# Fitting a minibinder to a Mor transcription activator domain

The surface this binder covered has an exposed β-strand edge, a neighbouring patch of aromatic and aliphatic side chains, and a loop running into a helix. It belongs to a Mor transcription activator domain-containing protein from Methyloversatilis. All structures and effects described here came from a prediction model and may not reflect real binding.

Target: MKEIAAVIGLPACLELVSRWGGRDLYVPETIDRMHPIAFAIGFESAQKLSGEFPSCILSLPIERNATIDLRNELIFKEWKDGASVLRLSHRWGLTRPGIDAVLAKMKEREADARLRSSKPPNDERYPG

Starting binder, 93 residues: QIKKKPSKGKAKLIYLKQMAQTVRDLRPIVKKALKAGDKEKVKYYKEAMKVWVEELKATKKDAKNFKDPKIIKEIKKEIAKLFKHIKKVLKLQ

Structure prediction before any mutation:
Amino acid sequence: MKEIAAVIGLPACLELVSRWGGRDLYVPETIDRMHPIAFAIGFESAQKLSGEFPSCILSLPIERNATIDLRNELIFKEWKDGASVLRLSHRWGLTRPGIDAVLAKMKEREADARLRSSKPPNDERYPG
Amino acid sequence: QIKKKPSKGKAKLIYLKQMAQTVRDLRPIVKKALKAGDKEKVKYYKEAMKVWVEELKATKKDAKNFKDPKIIKEIKKEIAKLFKHIKKVLKLQ
């Protein structure tokens, strides 16, 4: 989800999920104005998608899970950028324990991804 | 999840299912554009579906070229459904 939103923006990414959530989406090398994806997210966004993911299958989460995942990714990014738990709680309308749970989940997901890369990472991206 | 270089048959089947969903989504949009008198929007959507019909004919003709018999069968089934659904949209007035 994060990779897709970085390419076409959050509104277009959510539109893809609204239409094809829980299903696979095939992205060809080129997309014209008549392509189903272009009807869903607009021709410009569709061209960006094919430019970054040519000849790819994108497995999209169901809409509810995609919304939660994108929310959690944004919370984690803001925390890495220096936002306090209190600020995140107010901004996202979650309790402080709720924000702590999201951060714990996202830290675990990041740690698992680094182990799979087989690279010994220790990148300090938060104030501390 | 991102999978690169899928088999041609799997890619085609996923594309046909994308098209089917889009046809379902476009039918009420075309109806609304007809009621609004937006002739250019109606023309644009119907023209796209005519292009899709030609793509479907070509895919049906070349379906033997896909490797997996299960995928070939599914592709032909999706194409038959798509022809029916697109025809309903093209007949809207």

The binder's N-terminal strand paired with the target's S55 to S59. Its first helix crossed the target from Y26 to R19, and its second lay over the target's M34, P36 and F39. Each design below was made from the current lead, initially this starting binder, and compared with it.

## The paired strand and nearby helices

The first design was Q1S/K3I/Y15M. The binder's Q1 and K3 had formed backbone hydrogen bonds with the target's S59 and I57, while its Y15 rested against the target's H35 and P36. Predicted binding was reduced. The model could not place the binder reliably, so no contacts were available to show which substitution was responsible.

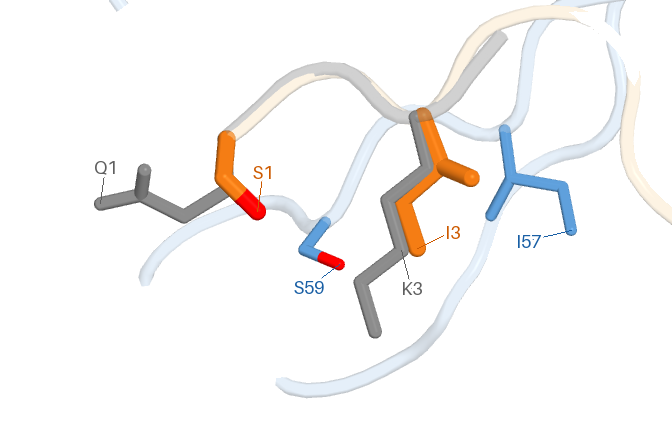
Q1S and K3I beside target I57 and S59, with old side chains in gray, new ones in orange and target residues in blue. These views use one predicted model apiece and draw its polar contacts as dashes; the text follows the consensus of the predictions, so the two can differ.

K3I/M19Y changed the same strand lysine, along with a first-helix methionine that only grazed the target's P36. This pair was predicted to be very harmful. Again no dependable binding arrangement emerged, leaving the two effects unseparated.

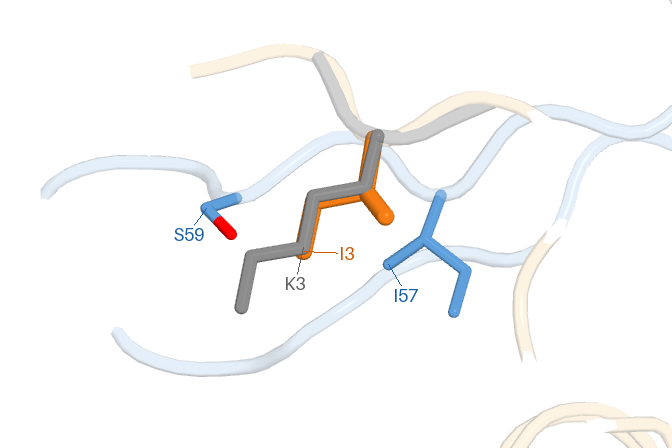
K3I with the target's I57 and S59.

In Q1S/K4R/Q21M, Q1 was the partner of the target's S59, K4 had leaned on the target's C56, and Q21 had touched the target's W20 and hydrogen-bonded to its R23. Predicted binding improved, and this became the current lead.

S1 kept the backbone pairing and added a further hydrogen bond to S59, R4 stayed on C56, and M21 lay against both W20 and R23. Methionine plausibly suits an indole ring and the hydrocarbon stem of an arginine. The binder's R24 also no longer sat near the like-charged R23, although its Q18 lost contact with W20 and its T22 with the target's F39. No single substitution could be given the credit.

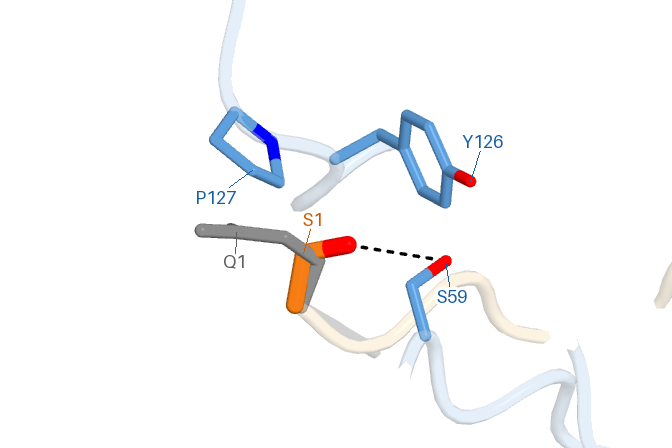
Q1S with the target's S59, Y126 and P127.

K3I/A48V combined the strand position opposite the target's I57 with a second-helix alanine touching the target's F39. The pair was predicted to be helpful and was carried forward. I3 preserved the backbone bond, V48 reached the target's M34 as well as F39, and the binder's T22 regained F39. Isoleucine favors strand geometry, and valine may have filled the hydrophobic patch better, so either could have contributed. Evidently I3 was compatible with a good predicted interface.

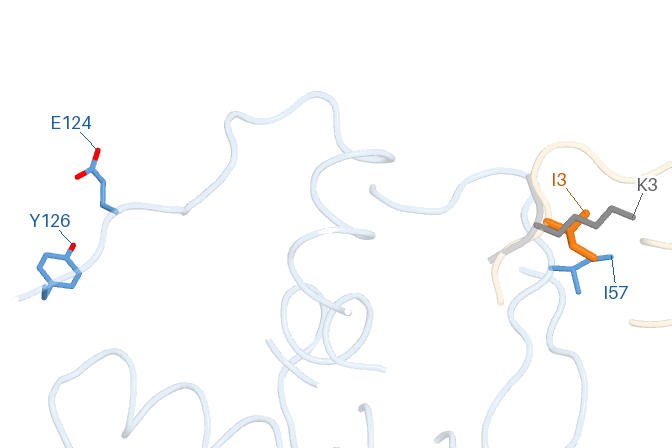
K3I with the target's I57, E124 and Y126.

## The first helix and the strand tip

Q18K replaced a binder glutamine that touched the target's L25 and hydrogen-bonded to the backbone of its Y26. Predicted binding fell sharply, and the model found no convincing placement. Lysine probably fitted poorly because it is longer, carries a charge that is costly to bury, and cannot both donate and accept hydrogen bonds as an amide does.

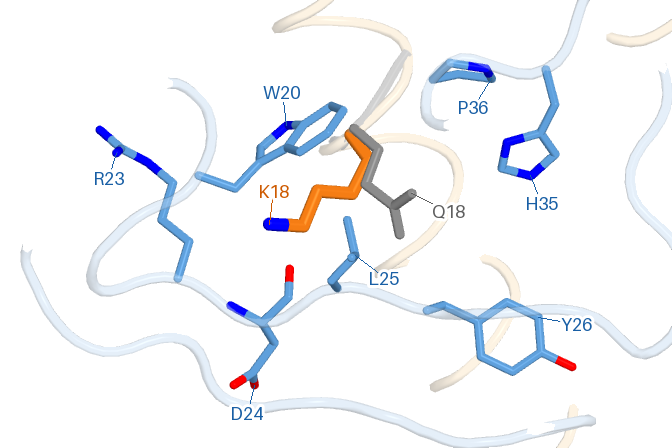
Q18K laid onto the earlier design's pose, among target residues including W20, D24, L25 and Y26.

Next came I2R/I29L/K50R. The binder's I2 had nestled among the target's F53, C56 and L58, whereas I29 and K50 had no lasting contact. The result was a large reduction in predicted binding.

R2 took over the backbone bond to the target's S59 from S1, and I3 lost its pairing with I57 and moved against F53 and C56, suggesting that the strand had slipped out of register. S1 now bonded to the backbone of the target's M1, L29 reached the target's F39, and R50 stayed clear. The slip may explain the loss, but its cause was not isolated.

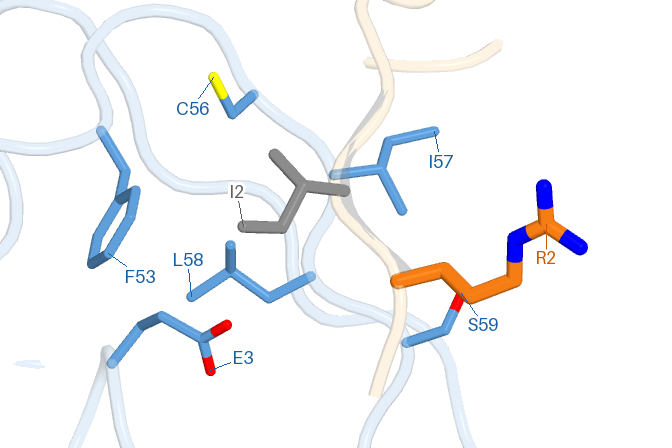
I2R with target residues including F53, C56, L58 and S59.

I3M/I14F/Q18E altered the strand partner of the target's I57, the isoleucine seated among the target's D24, L25, Y26 and I57, and the glutamine bonded to Y26. Together they were predicted to be strongly harmful, and the binder's position became uncertain. Phenylalanine may have crowded its site, or glutamate may have brought an unwelcome charge near D24 and the target backbone.

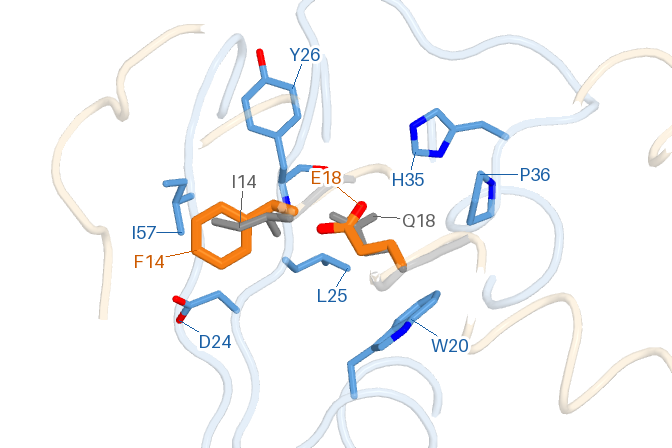
Q18E and I14F laid onto the earlier design's pose, with target residues including D24, L25, Y26 and I57.

D25E lengthened the binder's acidic partner in a salt bridge with the target's R19. Predicted binding was essentially unchanged, and the current lead stayed. E25 made the same bridge, presumably because a flexible arginine can meet a carboxylate at either reach.

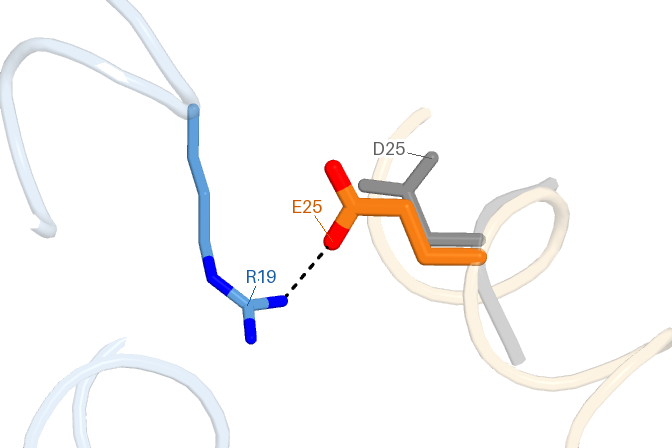
D25E with the target's R19.

R4L swapped out the binder arginine lying against the target's C56. The substitution was predicted to be harmful. Leucine only brushed the target's S55, C56 and I57. The long, flexible stems of lysine and arginine may lie along this strand more readily than a shorter, branched side chain.

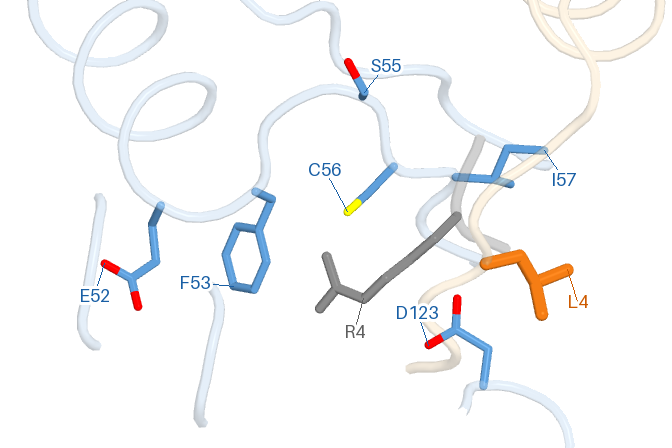
R4L with target residues including S55, C56 and I57.

Q18N removed one methylene from the binder side chain that touched the target's L25 and bonded to its Y26 backbone. Predicted binding improved, making this the current lead.

N18 kept both interactions, added a hydrogen bond to the backbone of the target's D24, and engaged the target's W20 through both close contact and a backbone hydrogen bond. The binder's T22 lost its contact with the target's F39. The likely lesson was that this site suited a compact, neutral amide, able to satisfy the target's backbone groups without the length or charge of lysine or glutamate.

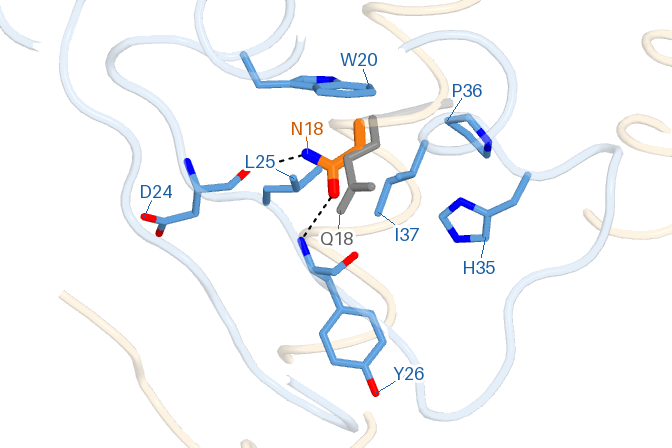
Q18N with target residues including W20, D24, L25 and Y26.

## Around the target's P36 and Y26

E47K/W52F changed the second helix. E47 had made no persistent contact, while W52 hydrogen-bonded to the backbone of the target's M34 and covered its P36 and F39. Predicted binding was greatly reduced.

F52 retained only P36, and the binder's Y45 also came away from F39. K47 reached M34, and the binder's K5 picked up the target's C56 and P54 backbone, without making up the difference. Phenylalanine lacks tryptophan's NH donor and broad ring, a plausible explanation, though the charge reversal could also have mattered.

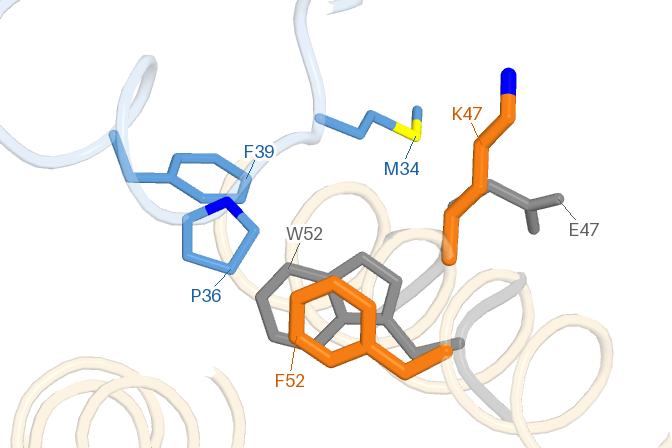
W52F and E47K with the target's M34, P36 and F39.

M19Y, now on its own, replaced the binder methionine at the fringe of the target's P36. A steep drop in predicted binding followed, with no trustworthy model of the complex. Such a light original contact did not explain the loss, but a rigid ring may have clashed or disturbed the binder's helices. This substitution could also have accounted for the earlier K3I/M19Y result.

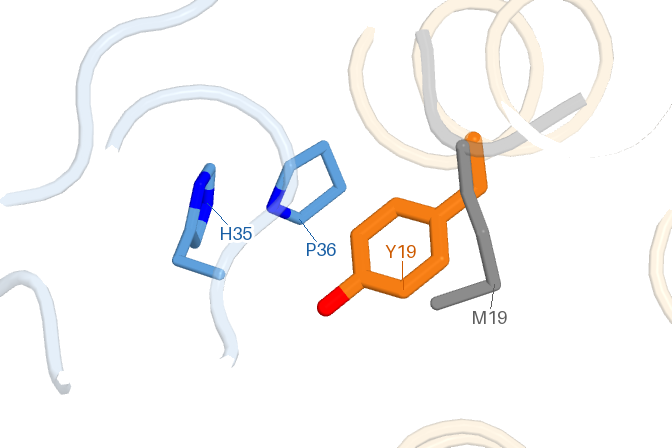
M19Y with the target's H35 and P36.

I14V trimmed the binder side chain surrounded by the target's D24, L25, Y26 and I57. It was predicted to be harmless, though it offered no clear gain and was not kept. Valine reached the same neighbours, suggesting that a smaller branched hydrophobe sufficed. The binder's K5 again gained the target's P54 and C56.

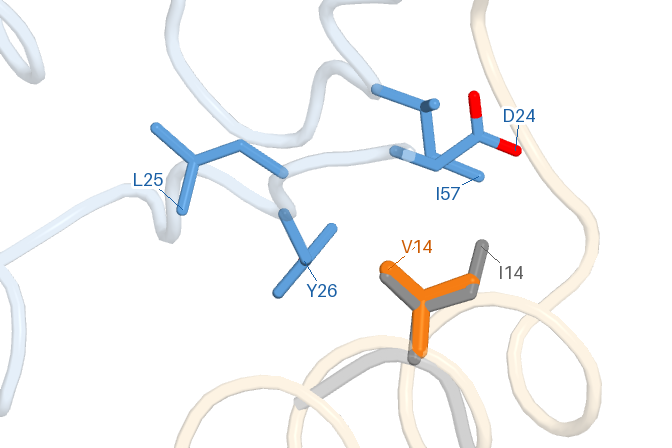
I14V with the target's D24, L25, Y26 and I57.

I3L/A11V changed the binder residue paired with the target's I57 and an alanine facing the target's Y26. The model predicted this combination to be highly harmful. L3 kept the backbone bond and added contact with I57, V11 still touched Y26, and the binder's M19 settled against the target's P36. However, the binder's P6 lost Y26. Valine might have nudged it away, or leucine might have supported the strand less well, but these modest shifts did not readily explain so large an effect.

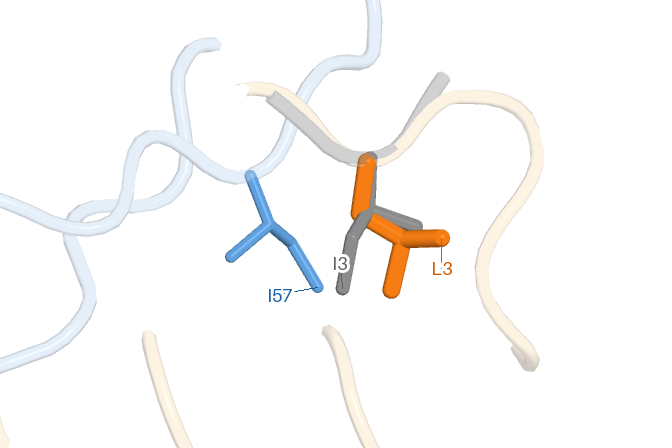
I3L with the target's I57.

I14V/K31V/W52F involved the isoleucine beside the target's L25 and Y26, a lysine with no regular target partner, and the tryptophan spanning the target's M34, P36 and F39. Predicted binding was reduced.

V14 held its contacts and V31 made none. The binder's Y15 gained the target's Y26, and its K5 gained P54 and C56. As before, F52 kept only P36, and the binder's Y45 lost F39. With I14V harmless alone, this repeated pattern pointed toward W52F, although it was never tested by itself.

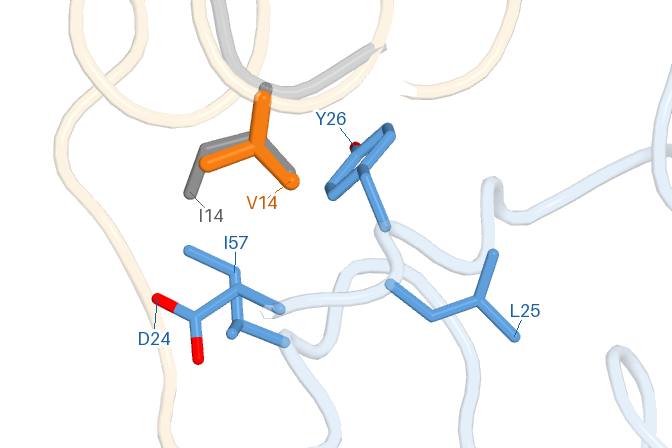
I14V among the target's D24, L25, Y26 and I57.

## The strand tip beside the target's F53

I2R, alone this time, replaced the binder isoleucine tucked against the target's F53, C56 and L58. Predicted binding stayed about the same, as did the current lead.

R2 gave up those hydrophobic contacts and formed a backbone bond with the target's S59. The binder's S1 bonded to the target's M1 backbone, K5 gained P54 and C56, and I3 remained paired with I57. These interactions may have compensated. I2R alone therefore did not account for the loss seen with I2R/I29L/K50R.

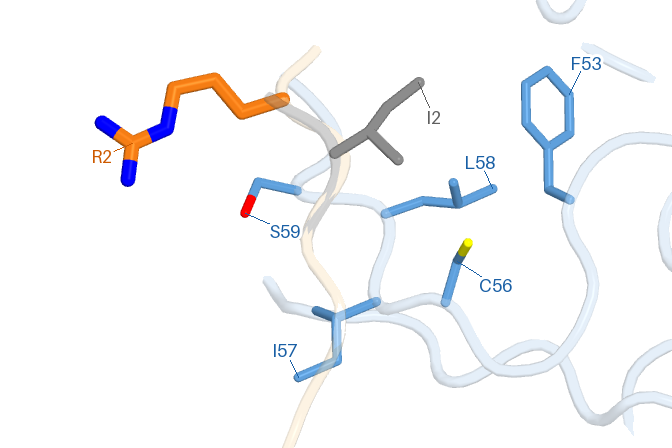
I2R with the target's F53, C56, I57, L58 and S59.

## What the target favors

The best design overall carried Q1S/K3I/K4R/Q18N/Q21M/A48V. Its predicted binding was greatly improved over the start, and its interface was modelled with confidence.

Final binder: SIIRKPSKGKAKLIYLKNMAMTVRDLRPIVKKALKAGDKEKVKYYKEVMKVWVEELKATKKDAKNFKDPKIIKEIKKEIAKLFKHIKKVLKLQ

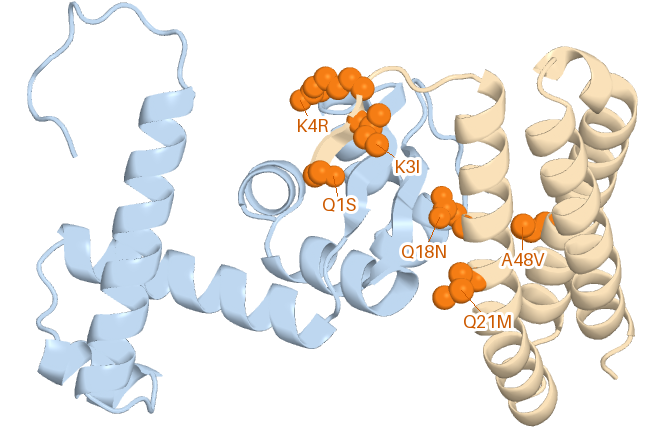
The final complex, with the target in pale blue, the binder in pale orange and side chains that differ from the start as orange spheres.

The predictions favored a strand held in register, with binder positions 1, 3 and 5 pairing with the target's S59, I57 and S55. Position 4 did better with arginine than leucine, while position 2 tolerated either isoleucine or arginine.

On the binder's first helix, the clearest preference was for a short, neutral amide at 18, bonding to the target's D24 and Y26 backbone. Isoleucine or valine suited 14, and either acidic residue at 25 could meet the target's R19. Methionine at 21, against the target's W20 and R23, was part of an improved combination.

Over the target's M34, P36 and F39, the favored designs offered hydrophobic cover from V48 and the tyrosines at 44 and 45, with W52 supplying both a broad ring and a hydrogen bond. The predictions argued against lysine at 18 and tyrosine at 19. Less directly, they also discouraged phenylalanine at 52 and the I3L/A11V pair.